# Changes to an antibody Fv against a bacterial nucleotidyl transferase domain protein

The target is a bacterial polymerase nucleotidyl transferase domain-containing protein.

Target sequence: MPVRSLNSSVLNWPDHHQVIDEFKKWAEKYKQVSNIIKIGYFGSYATSSYGVGSDLDVIIILNESDIPFNRRSTRFDLTSISVPADLVIYTEKEWNMMKNSKFHQYIENNAKWIK

Starting heavy and light chains, each numbered sequentially: VH: QVQLVESGAEVKKPGSSVKVSCKASGGDLKLDVFSWVRQAPGQGPEWMGGILPFLEFAKYAPKFQGRVTITADDFAGTVYMELSSLRSEDTAMYYCAKRSINVDDSGLDVWGKGTTVTVSS VL: QSVLTQPPSVSAAPGQKVTISCSGSSSNKHRSDMSWYQQLPGTAPKLLIYDYDKRPSGIPDRFSGSKSGTSATLGITGLQTGDEADYYCGTSDLPPGVTSVFGGGTKLTVL

Predicted starting complex, target first:
């Protein structure tokens, strides 16, 4: 959780390496879950364009899901990570259907996968 | 060519609901984002919400959250917008519009002609 | 949600050049493009420019777009009386995002 300094208008924001290490530690509990195909991060942390106020962008690819797309992220608790995190979750079928999209190409070019 | 046709004009009383349809024809529309955009007389276009049908993923502008529902029927090639608790200020031209999620297309490149919803006592 | 700011009106004589600016506060970290739309009286908006500077097929090259930081500019050269219209900038979230935002519009008068 970021906190505002009592003596400053500038937020104290965690170090980039700390955030990535926290994410990797968080992800360790999912490496053995067979329904989870891939876990990665993208956006500013993946392209070294992070700064004060940058959220961590997380992508997960599942083998399958019976949970609607817009509710999938509620199944994961990323509160152990010291910055806000945004999570987007696809099934492998959905991800393949998006193969020619701008977003798919952006992820292929920029994401860092840890699983 | 892809064409979008909204359902006919409607006159409604305050407090009621309206459901407008948008029939899409031509092309491969599975991966298109469909938007509903309204325009009150003398005003600019106002995005109400959108849907990506194959994910059943819809989002709404904060102003309309709780009053608008956007759905799609992939077999009919039709997108719907339902606006509830109508007020006189909802009187406007309502457009459906689409954009592709293809790498080369990112703007709202196809628009319907629009349909009028009039809310009056 | 982003707010896109445009001048309310611009004017120029036939044959001249005009530019229309669009600026916005960045509230969406994944914004992928800036588009420009022309709305002639009594018609639906029509896409003129996408991805800041690209023209769809059928749009004359006297319409151009450019990017400067978080701002965009629509340029129109060789103004014609038929160019008199409202012009809107707009953005759309990267797919799978479905959100779009429009600017308040600029009325172009050809004098």
């Amino acid at each position: 959780m970021p906190v505002r300094s009592l003596n400053s208008s500038v937020l104290n924001w965690p170090d980039h390496h700390q955030v990535i290490d926290e994410f990797k530690k968080w992800a360790e509990k999912y490496k053995q879950v067979s329904n989870i195909i891939k876990i990665g991060y993208f956006g500013s942390y993946a392209t070294s364009s992070y700064g004060v106020g940058s959220d961590l962008d997380v992508i997960i690819i599942l083998n399958e899901s019976d949970i609607p797309f817009n509710r999938r992220s509620t199944r994961f608790d990323l509160t152990s990570i010291s910055v806000p995190a945004d999570l987007v979750i696809y099934t492998e079928k959905e991800w393949n259907m998006m193969k020619n999209s701008k977003f798919h190409q952006y992820i292929e070019n920029n994401a860092k996968w840890i699983k | 060519q892809v064409q979008l046709v909204e359902s006919g004009a409607e006159v409604k009383k305050p407090g009621s609901s309206v459901k407008v349809s948008c029939k899409a024809s031509g092309g491969d529309l599975k991966l298109d984002v469909f938007s509903w955009v309204r325009q009150a007389p003398g005003q600019g276009p106002e995005w109400m919400g959108g849907i990506l049908p194959f994910l059943e993923f819809a989002k709404y502008a904060p102003k309309f959250q709780g009053r608008v529902t956007i759905t799609a029927d992939d077999f009919a090639g039709t997108v719907y917008m339902e606006l509830s608790s109508l007020r006189s200020e909802d009187t406007a031209m309502y457009y459906c519009a689409k954009r592709s999620i293809n790498v080369d297309d990112s703007g709202l490149d196809v628009w319907g002609k629009g349909t009028t919803v009039t809310v009056s006592s | 949600q982003s707010v896109l700011t445009q001048p309310p009106s611009v004017s120029a004589a036939p044959g001249q050049k005009v530019t229309i600016s669009c600026s916005g506060s960045s509230s969406n970290k994944h914004r992928s493009d800036m588009s420009w739309y022309q709305q002639l009286p009594g018609t639906a908006p029509k896409l003129l420019i996408y991805d800041y500077d690209k023209r769809p097929s059928g749009i004359p090259d006297r319409f151009s777009g450019s990017k400067s930081g978080t701002s965009a500019t629509l340029g129109i050269t060789g103004l014609q009386t038929g160019d008199e219209a409202d012009y809107y900038c707009g953005t759309s979230d990267l797919p799978p995002g479905v959100t779009s935002v429009f600017g308040g519009g600029t009325k172009l008068t050809v004098l």

All structures and binding outcomes here come from computational prediction, and none from experiment.

## Variant 1: heavy leucine 55 to alanine and asparagine 102 to glycine; light aspartate 51 to serine and leucine 94 to tyrosine

This variant is predicted to bind far more weakly than the starting design, our first reference. In the reference, heavy Leu55 rests against target Phe69 and Glu94, and light Leu94 against target Lys102, while the other two residues only graze the target. Alanine may leave a gap, but the variant cannot be placed reliably, so the cause is uncertain.

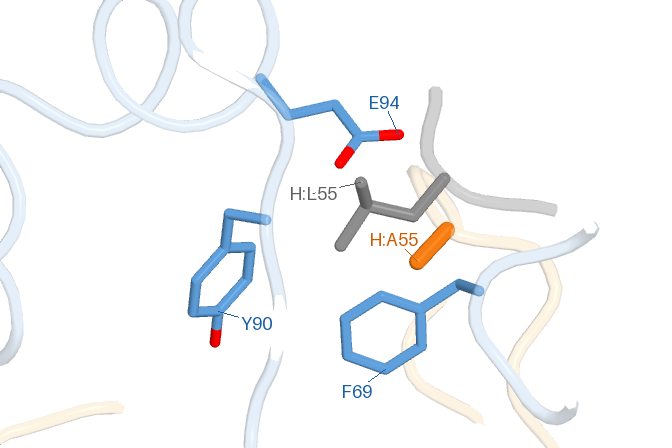
Heavy leucine 55 to alanine, with the old side chain gray, the new one orange, and target Phe69, Tyr90 and Glu94 blue. Here and below, any dashes link polar atoms that lie close in one sampled model; some don't hold up in repeat predictions, and the text doesn't count them.

## Variant 2: heavy leucine 31 to isoleucine, phenylalanine 54 to methionine and valine 103 to isoleucine

Computed binding goes down, and the reference stays. Heavy Phe54 originally covers target Glu94, Met97 and Met98, heavy Val103 pairs its backbone with target Asn100, and heavy Leu31 brushes target Met97. All three replacements remain hydrophobic, so shape may be the problem, though no dependable structure confirms this.

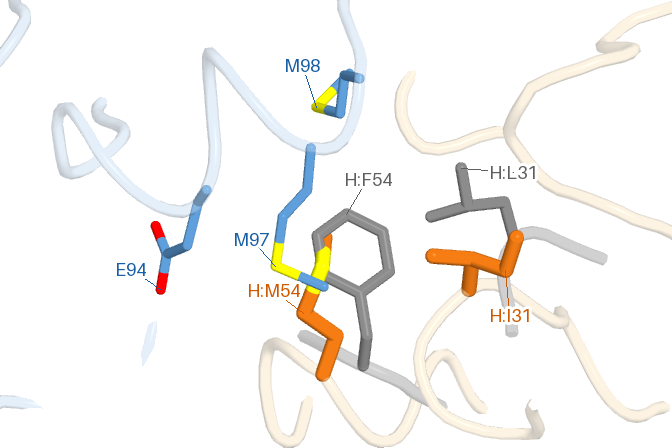
Heavy phenylalanine 54 to methionine and leucine 31 to isoleucine, beside target Glu94, Met97 and Met98.

## Variant 3: heavy leucine 31 to methionine, asparagine 102 to proline and valine 103 to phenylalanine; light lysine 29 to isoleucine

These changes are predicted to destabilize the complex and are dropped. Isoleucine cannot keep the salt bridges from light Lys29 to target Asp55, Asp57 and Asp86, and proline may distort CDR-H3. Either could contribute, but the variant's position on the target is unresolved.

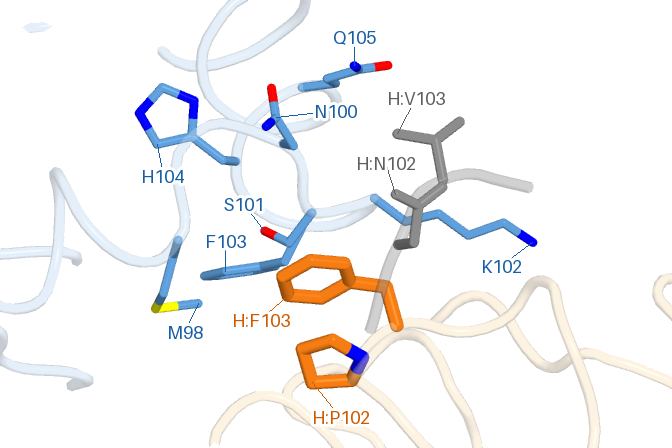
Heavy valine 103 to phenylalanine and asparagine 102 to proline, overlaid on the reference pose near target Asn100, Lys102 and Gln105.

## Variant 4: heavy leucine 55 to arginine

Computed binding falls steeply, so leucine stays. No reliable pose emerges, but this single change suggests that a long, charged side chain fits poorly against target Phe69, even with acidic target Glu94 nearby.

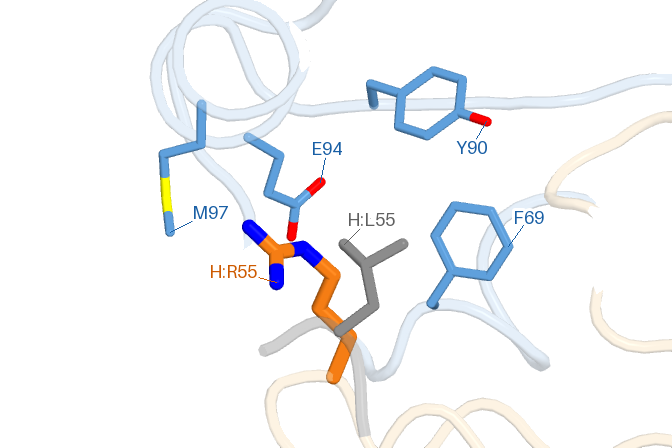
Heavy leucine 55 to arginine, among target Phe69, Tyr90, Glu94 and Met97.

## Variant 5: heavy phenylalanine 54 to methionine, glutamate 56 to arginine and valine 103 to serine; light histidine 30 to tyrosine

This combination is predicted to bind more tightly and becomes the reference. In CDR-L1, light Tyr30 keeps histidine's contact with target Phe42 and hydrogen bond to target Asp57, and its larger ring adds packing against target Asp57 and Tyr106.

Heavy Met54 retains only target Met97, heavy Arg56 and Ser103 make no lasting contact, and heavy Ile101 and light Pro96 lose packing. Meanwhile, heavy Asn102 gains contact with target Met98 and hydrogen bonds to the target backbone. The tyrosine plausibly helps, but its share is not isolated.

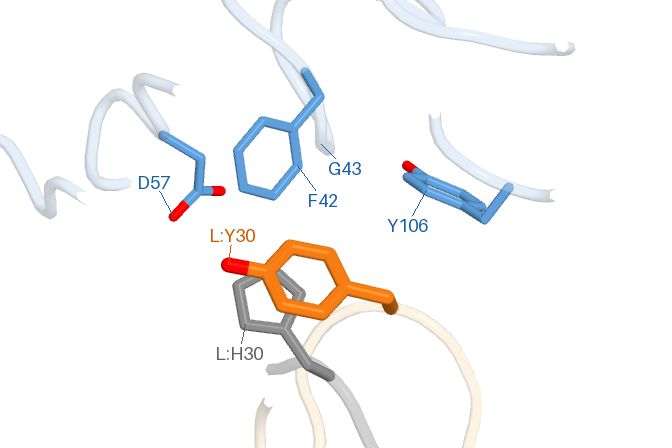
Light histidine 30 to tyrosine, with target Phe42, Gly43, Asp57 and Tyr106.

## Variant 6: light arginine 31 to tyrosine

The change is predicted to stabilize the complex and is carried forward. Arginine puts a positive charge near target Lys102, whereas tyrosine lies against target Lys102, Phe103 and Tyr106. Trading repulsion for aromatic packing probably explains the gain.

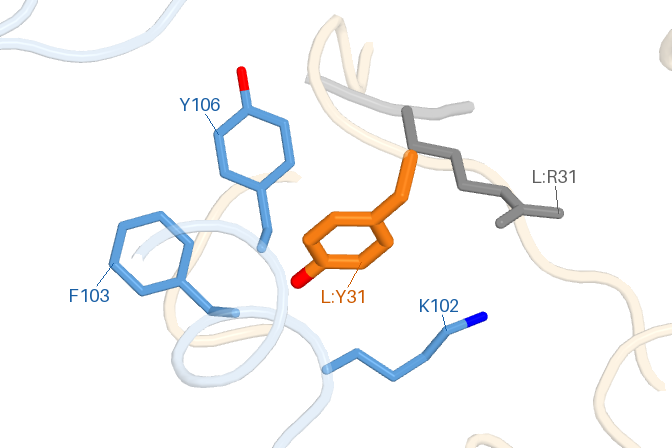
Light arginine 31 to tyrosine, beside target Lys102, Phe103 and Tyr106.

## Variant 7: heavy isoleucine 101 to valine and aspartate 104 to lysine; light tyrosine 30 to aspartate and tyrosine 31 to phenylalanine

Predicted binding is much worse, and the reference stands. Light Asp30 replaces a well-packed ring with a negative charge near target Asp57, while heavy Lys104 could bring a positive charge toward target Lys102. Without a trustworthy pose, repulsion remains an inference.

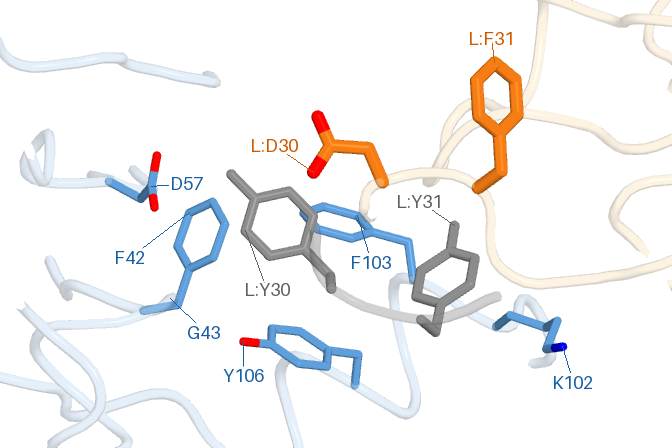
Light tyrosine 30 to aspartate and tyrosine 31 to phenylalanine, overlaid on the reference pose near target Phe42, Asp57, Lys102 and Tyr106.

## Variant 8: heavy methionine 54 to leucine, arginine 56 to glutamate and asparagine 102 to aspartate

Computed binding is essentially unchanged, so none is kept. Heavy Leu54 touches target Glu94 and Met97, as methionine does. Heavy Asp102 preserves asparagine's contacts and adds a hydrogen bond to target Asn100, and heavy Glu56 gives up only glancing contacts. A similar interface fits the similar result.

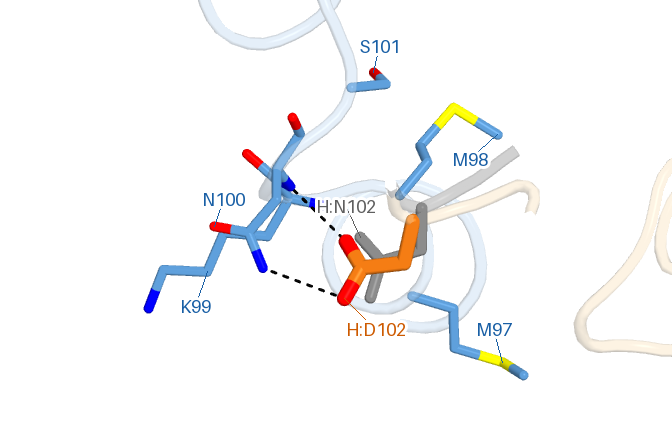
Heavy asparagine 102 to aspartate, alongside target Met97 through Ser101.

## Variant 9: heavy aspartate 104 to tyrosine

The variant is predicted to bind about as well as the reference, which stays. Aspartate only skims the target, whereas tyrosine meets target Asn100 and Gln105 and pairs backbones with that asparagine. The added contacts do not explain the flat outcome.

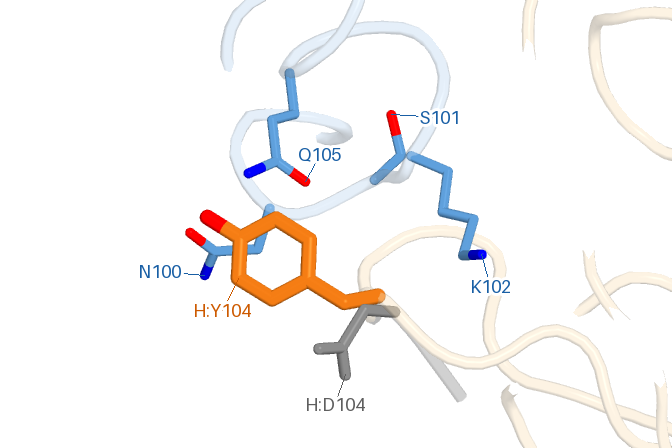
Heavy aspartate 104 to tyrosine, near target Asn100, Lys102 and Gln105.

## Variant 10: heavy leucine 52 to alanine, methionine 54 to leucine and aspartate 104 to tyrosine

Computed binding goes up sharply, and all three changes enter the reference. Heavy Tyr104 now pairs backbones with target Lys102 and lies against target Lys102 and Gln105. In CDR-H2, heavy Leu54 keeps methionine's partners, heavy Leu55 gains a backbone hydrogen bond with target Phe69, and heavy Arg56 bonds to the backbone of target Asp66.

Heavy position 52 has no stable target contact before or after, yet alanine there is the only change not already seen in a neutral variant. A smaller side chain may let the loop settle closer, or the changes may work only together.

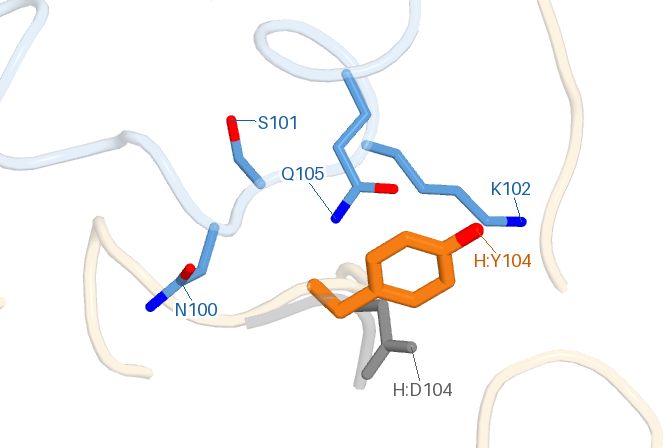
Heavy aspartate 104 to tyrosine, with target Asn100, Ser101, Lys102 and Gln105.

## Variant 11: heavy phenylalanine 57 to proline

Proline is predicted to destabilize the complex severely and is not kept. It removes the ring lying on target Phe69 and Asn70 and constrains the CDR-H2 backbone. With no reliable structure, these possible causes cannot be separated.

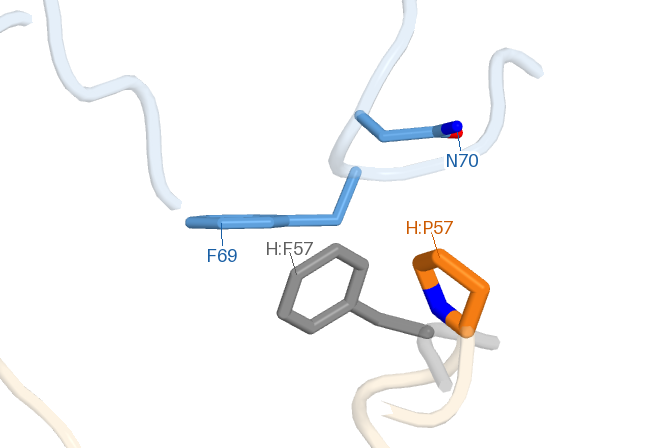
Heavy phenylalanine 57 to proline, beside target Phe69 and Asn70.

## Variant 12: heavy arginine 56 to lysine, phenylalanine 57 to arginine and serine 103 to threonine; light tyrosine 30 to serine

This set is predicted to bind far more weakly and is discarded. Two interface rings disappear, one from target Phe69 and one from target Phe42 and Tyr106. Lysine may also miss the bonds from heavy Arg56 to the backbone of target Asp66 and Ile67, although the variant's placement is uncertain.

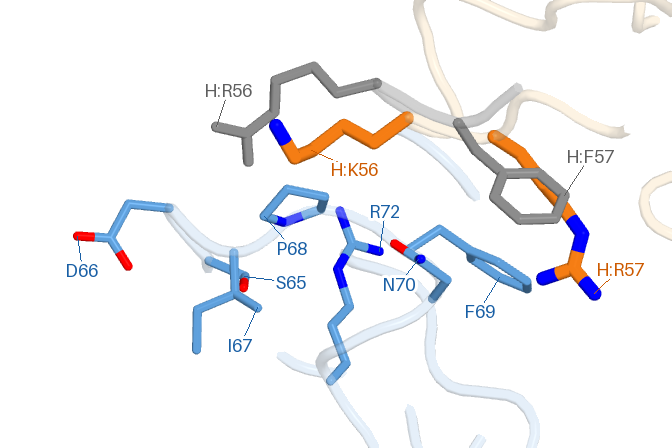
Heavy arginine 56 to lysine and phenylalanine 57 to arginine, overlaid on the reference pose near target Asp66, Phe69 and Arg72.

## Variant 13: heavy tyrosine 104 to phenylalanine; light tyrosine 30 to tryptophan, tyrosine 31 to tryptophan and serine 32 to aspartate

Computed binding declines, leaving the reference in place. Despite their size, light Trp30 loses target Gly43 and light Trp31 loses target Tyr106. Heavy Phe104 and light Asp32 each lose a hydrogen bond to target Lys102. These small losses may add up.

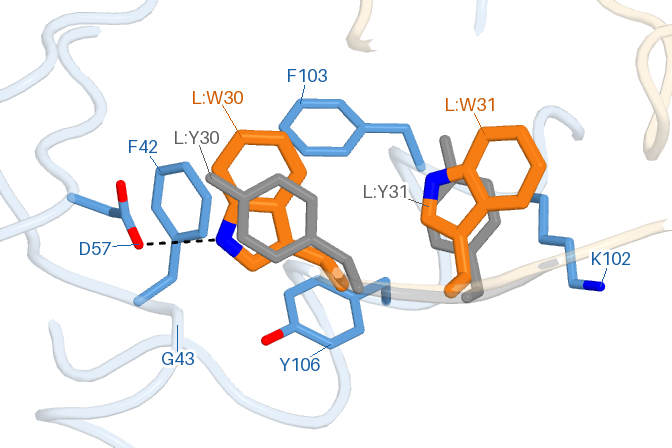
Light tyrosines 30 and 31 to tryptophan, among target Phe42, Asp57, Phe103 and Tyr106.

## Variant 14: heavy leucine 55 to valine

With valine, the design is predicted to bind much worse, so leucine remains. Both residues touch target Phe69, Tyr90 and Glu94 and make the same backbone bond, so the contacts do not account for the drop. The shorter, beta-branched valine may fill the space less well.

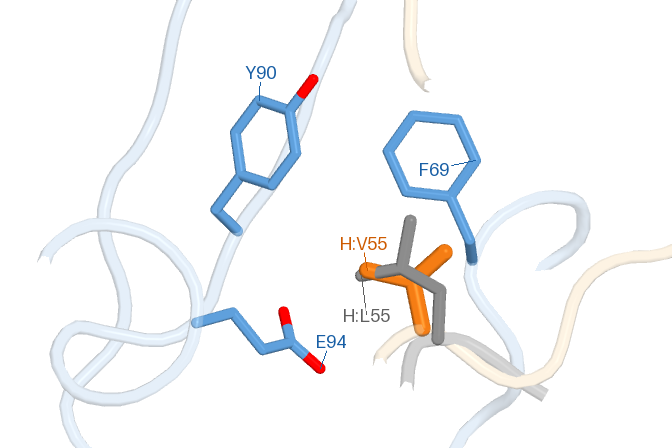
Heavy leucine 55 to valine, against target Phe69, Tyr90 and Glu94.

## Variant 15: heavy arginine 56 to histidine, asparagine 102 to glutamine and tyrosine 104 to aspartate

Computed binding drops greatly, and the reference holds. Heavy His56 keeps target Pro68 but loses arginine's hydrogen bonds. Heavy Gln102 forms different hydrogen bonds and loses asparagine's packing, and light Tyr30 and Tyr31 also shed some contact. New bonds from heavy Asp104 to the target backbone, and a salt bridge from heavy Asp105 to target Lys102, apparently do not compensate.

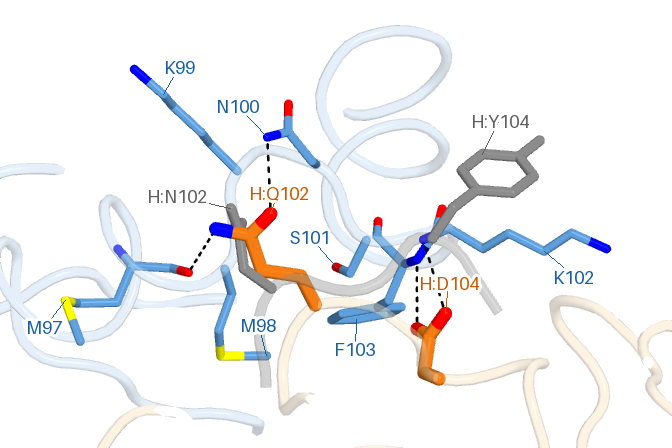
Heavy asparagine 102 to glutamine and tyrosine 104 to aspartate, alongside target Met97 through Phe103.

## The final design and what the predictions favor

Variant 10 is the best overall, with a confidently modelled interface and far tighter predicted binding than the start. It carries heavy Ala52, Leu54, Arg56, Ser103 and Tyr104, and light Tyr30 and Tyr31.

Final sequences: VH: QVQLVESGAEVKKPGSSVKVSCKASGGDLKLDVFSWVRQAPGQGPEWMGGIAPLLRFAKYAPKFQGRVTITADDFAGTVYMELSSLRSEDTAMYYCAKRSINSYDSGLDVWGKGTTVTVSS VL: QSVLTQPPSVSAAPGQKVTISCSGSSSNKYYSDMSWYQQLPGTAPKLLIYDYDKRPSGIPDRFSGSKSGTSATLGITGLQTGDEADYYCGTSDLPPGVTSVFGGGTKLTVL

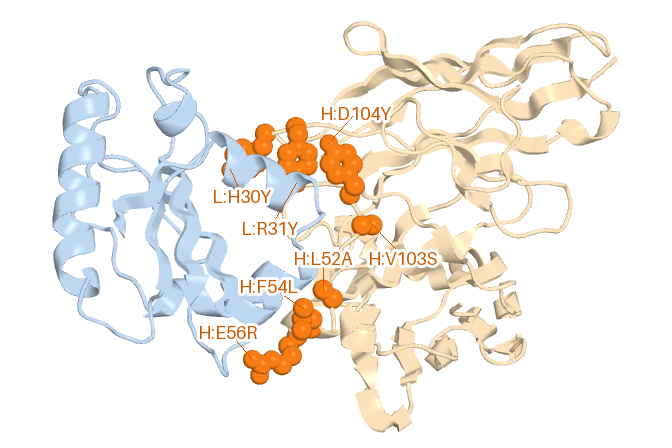
The final complex, with the target pale blue, the binder pale orange and side chains that differ from the start as orange spheres.

Around target Phe69 and the helix bearing target Glu94 and Met97, the predictions favor closely fitted hydrophobic side chains. Heavy Leu55 and Phe57 have the clearest support, from single changes, while heavy position 54 appears more tolerant. The favored loop also has a small heavy Ala52 and a heavy Arg56 that reaches the target backbone, though neither is tested alone.

Along target Met97 to Gln105, they favor a short polar residue at heavy 102, with heavy Tyr104 appearing in an improvement only alongside other changes. In the light chain, they favor tyrosine at 30, against target Phe42 and Asp57, and at 31, against target Lys102, Phe103 and Tyr106. Light Lys29 and Asp51 supply opposite charges for target Asp57 and Lys102, respectively.

The predictions argue against shortening or charging heavy 55 and against proline at heavy 57. They also disfavor a positive charge at light 31 and, on evidence from combined changes only, removing the ring at light 30 or enlarging both light tyrosines to tryptophan.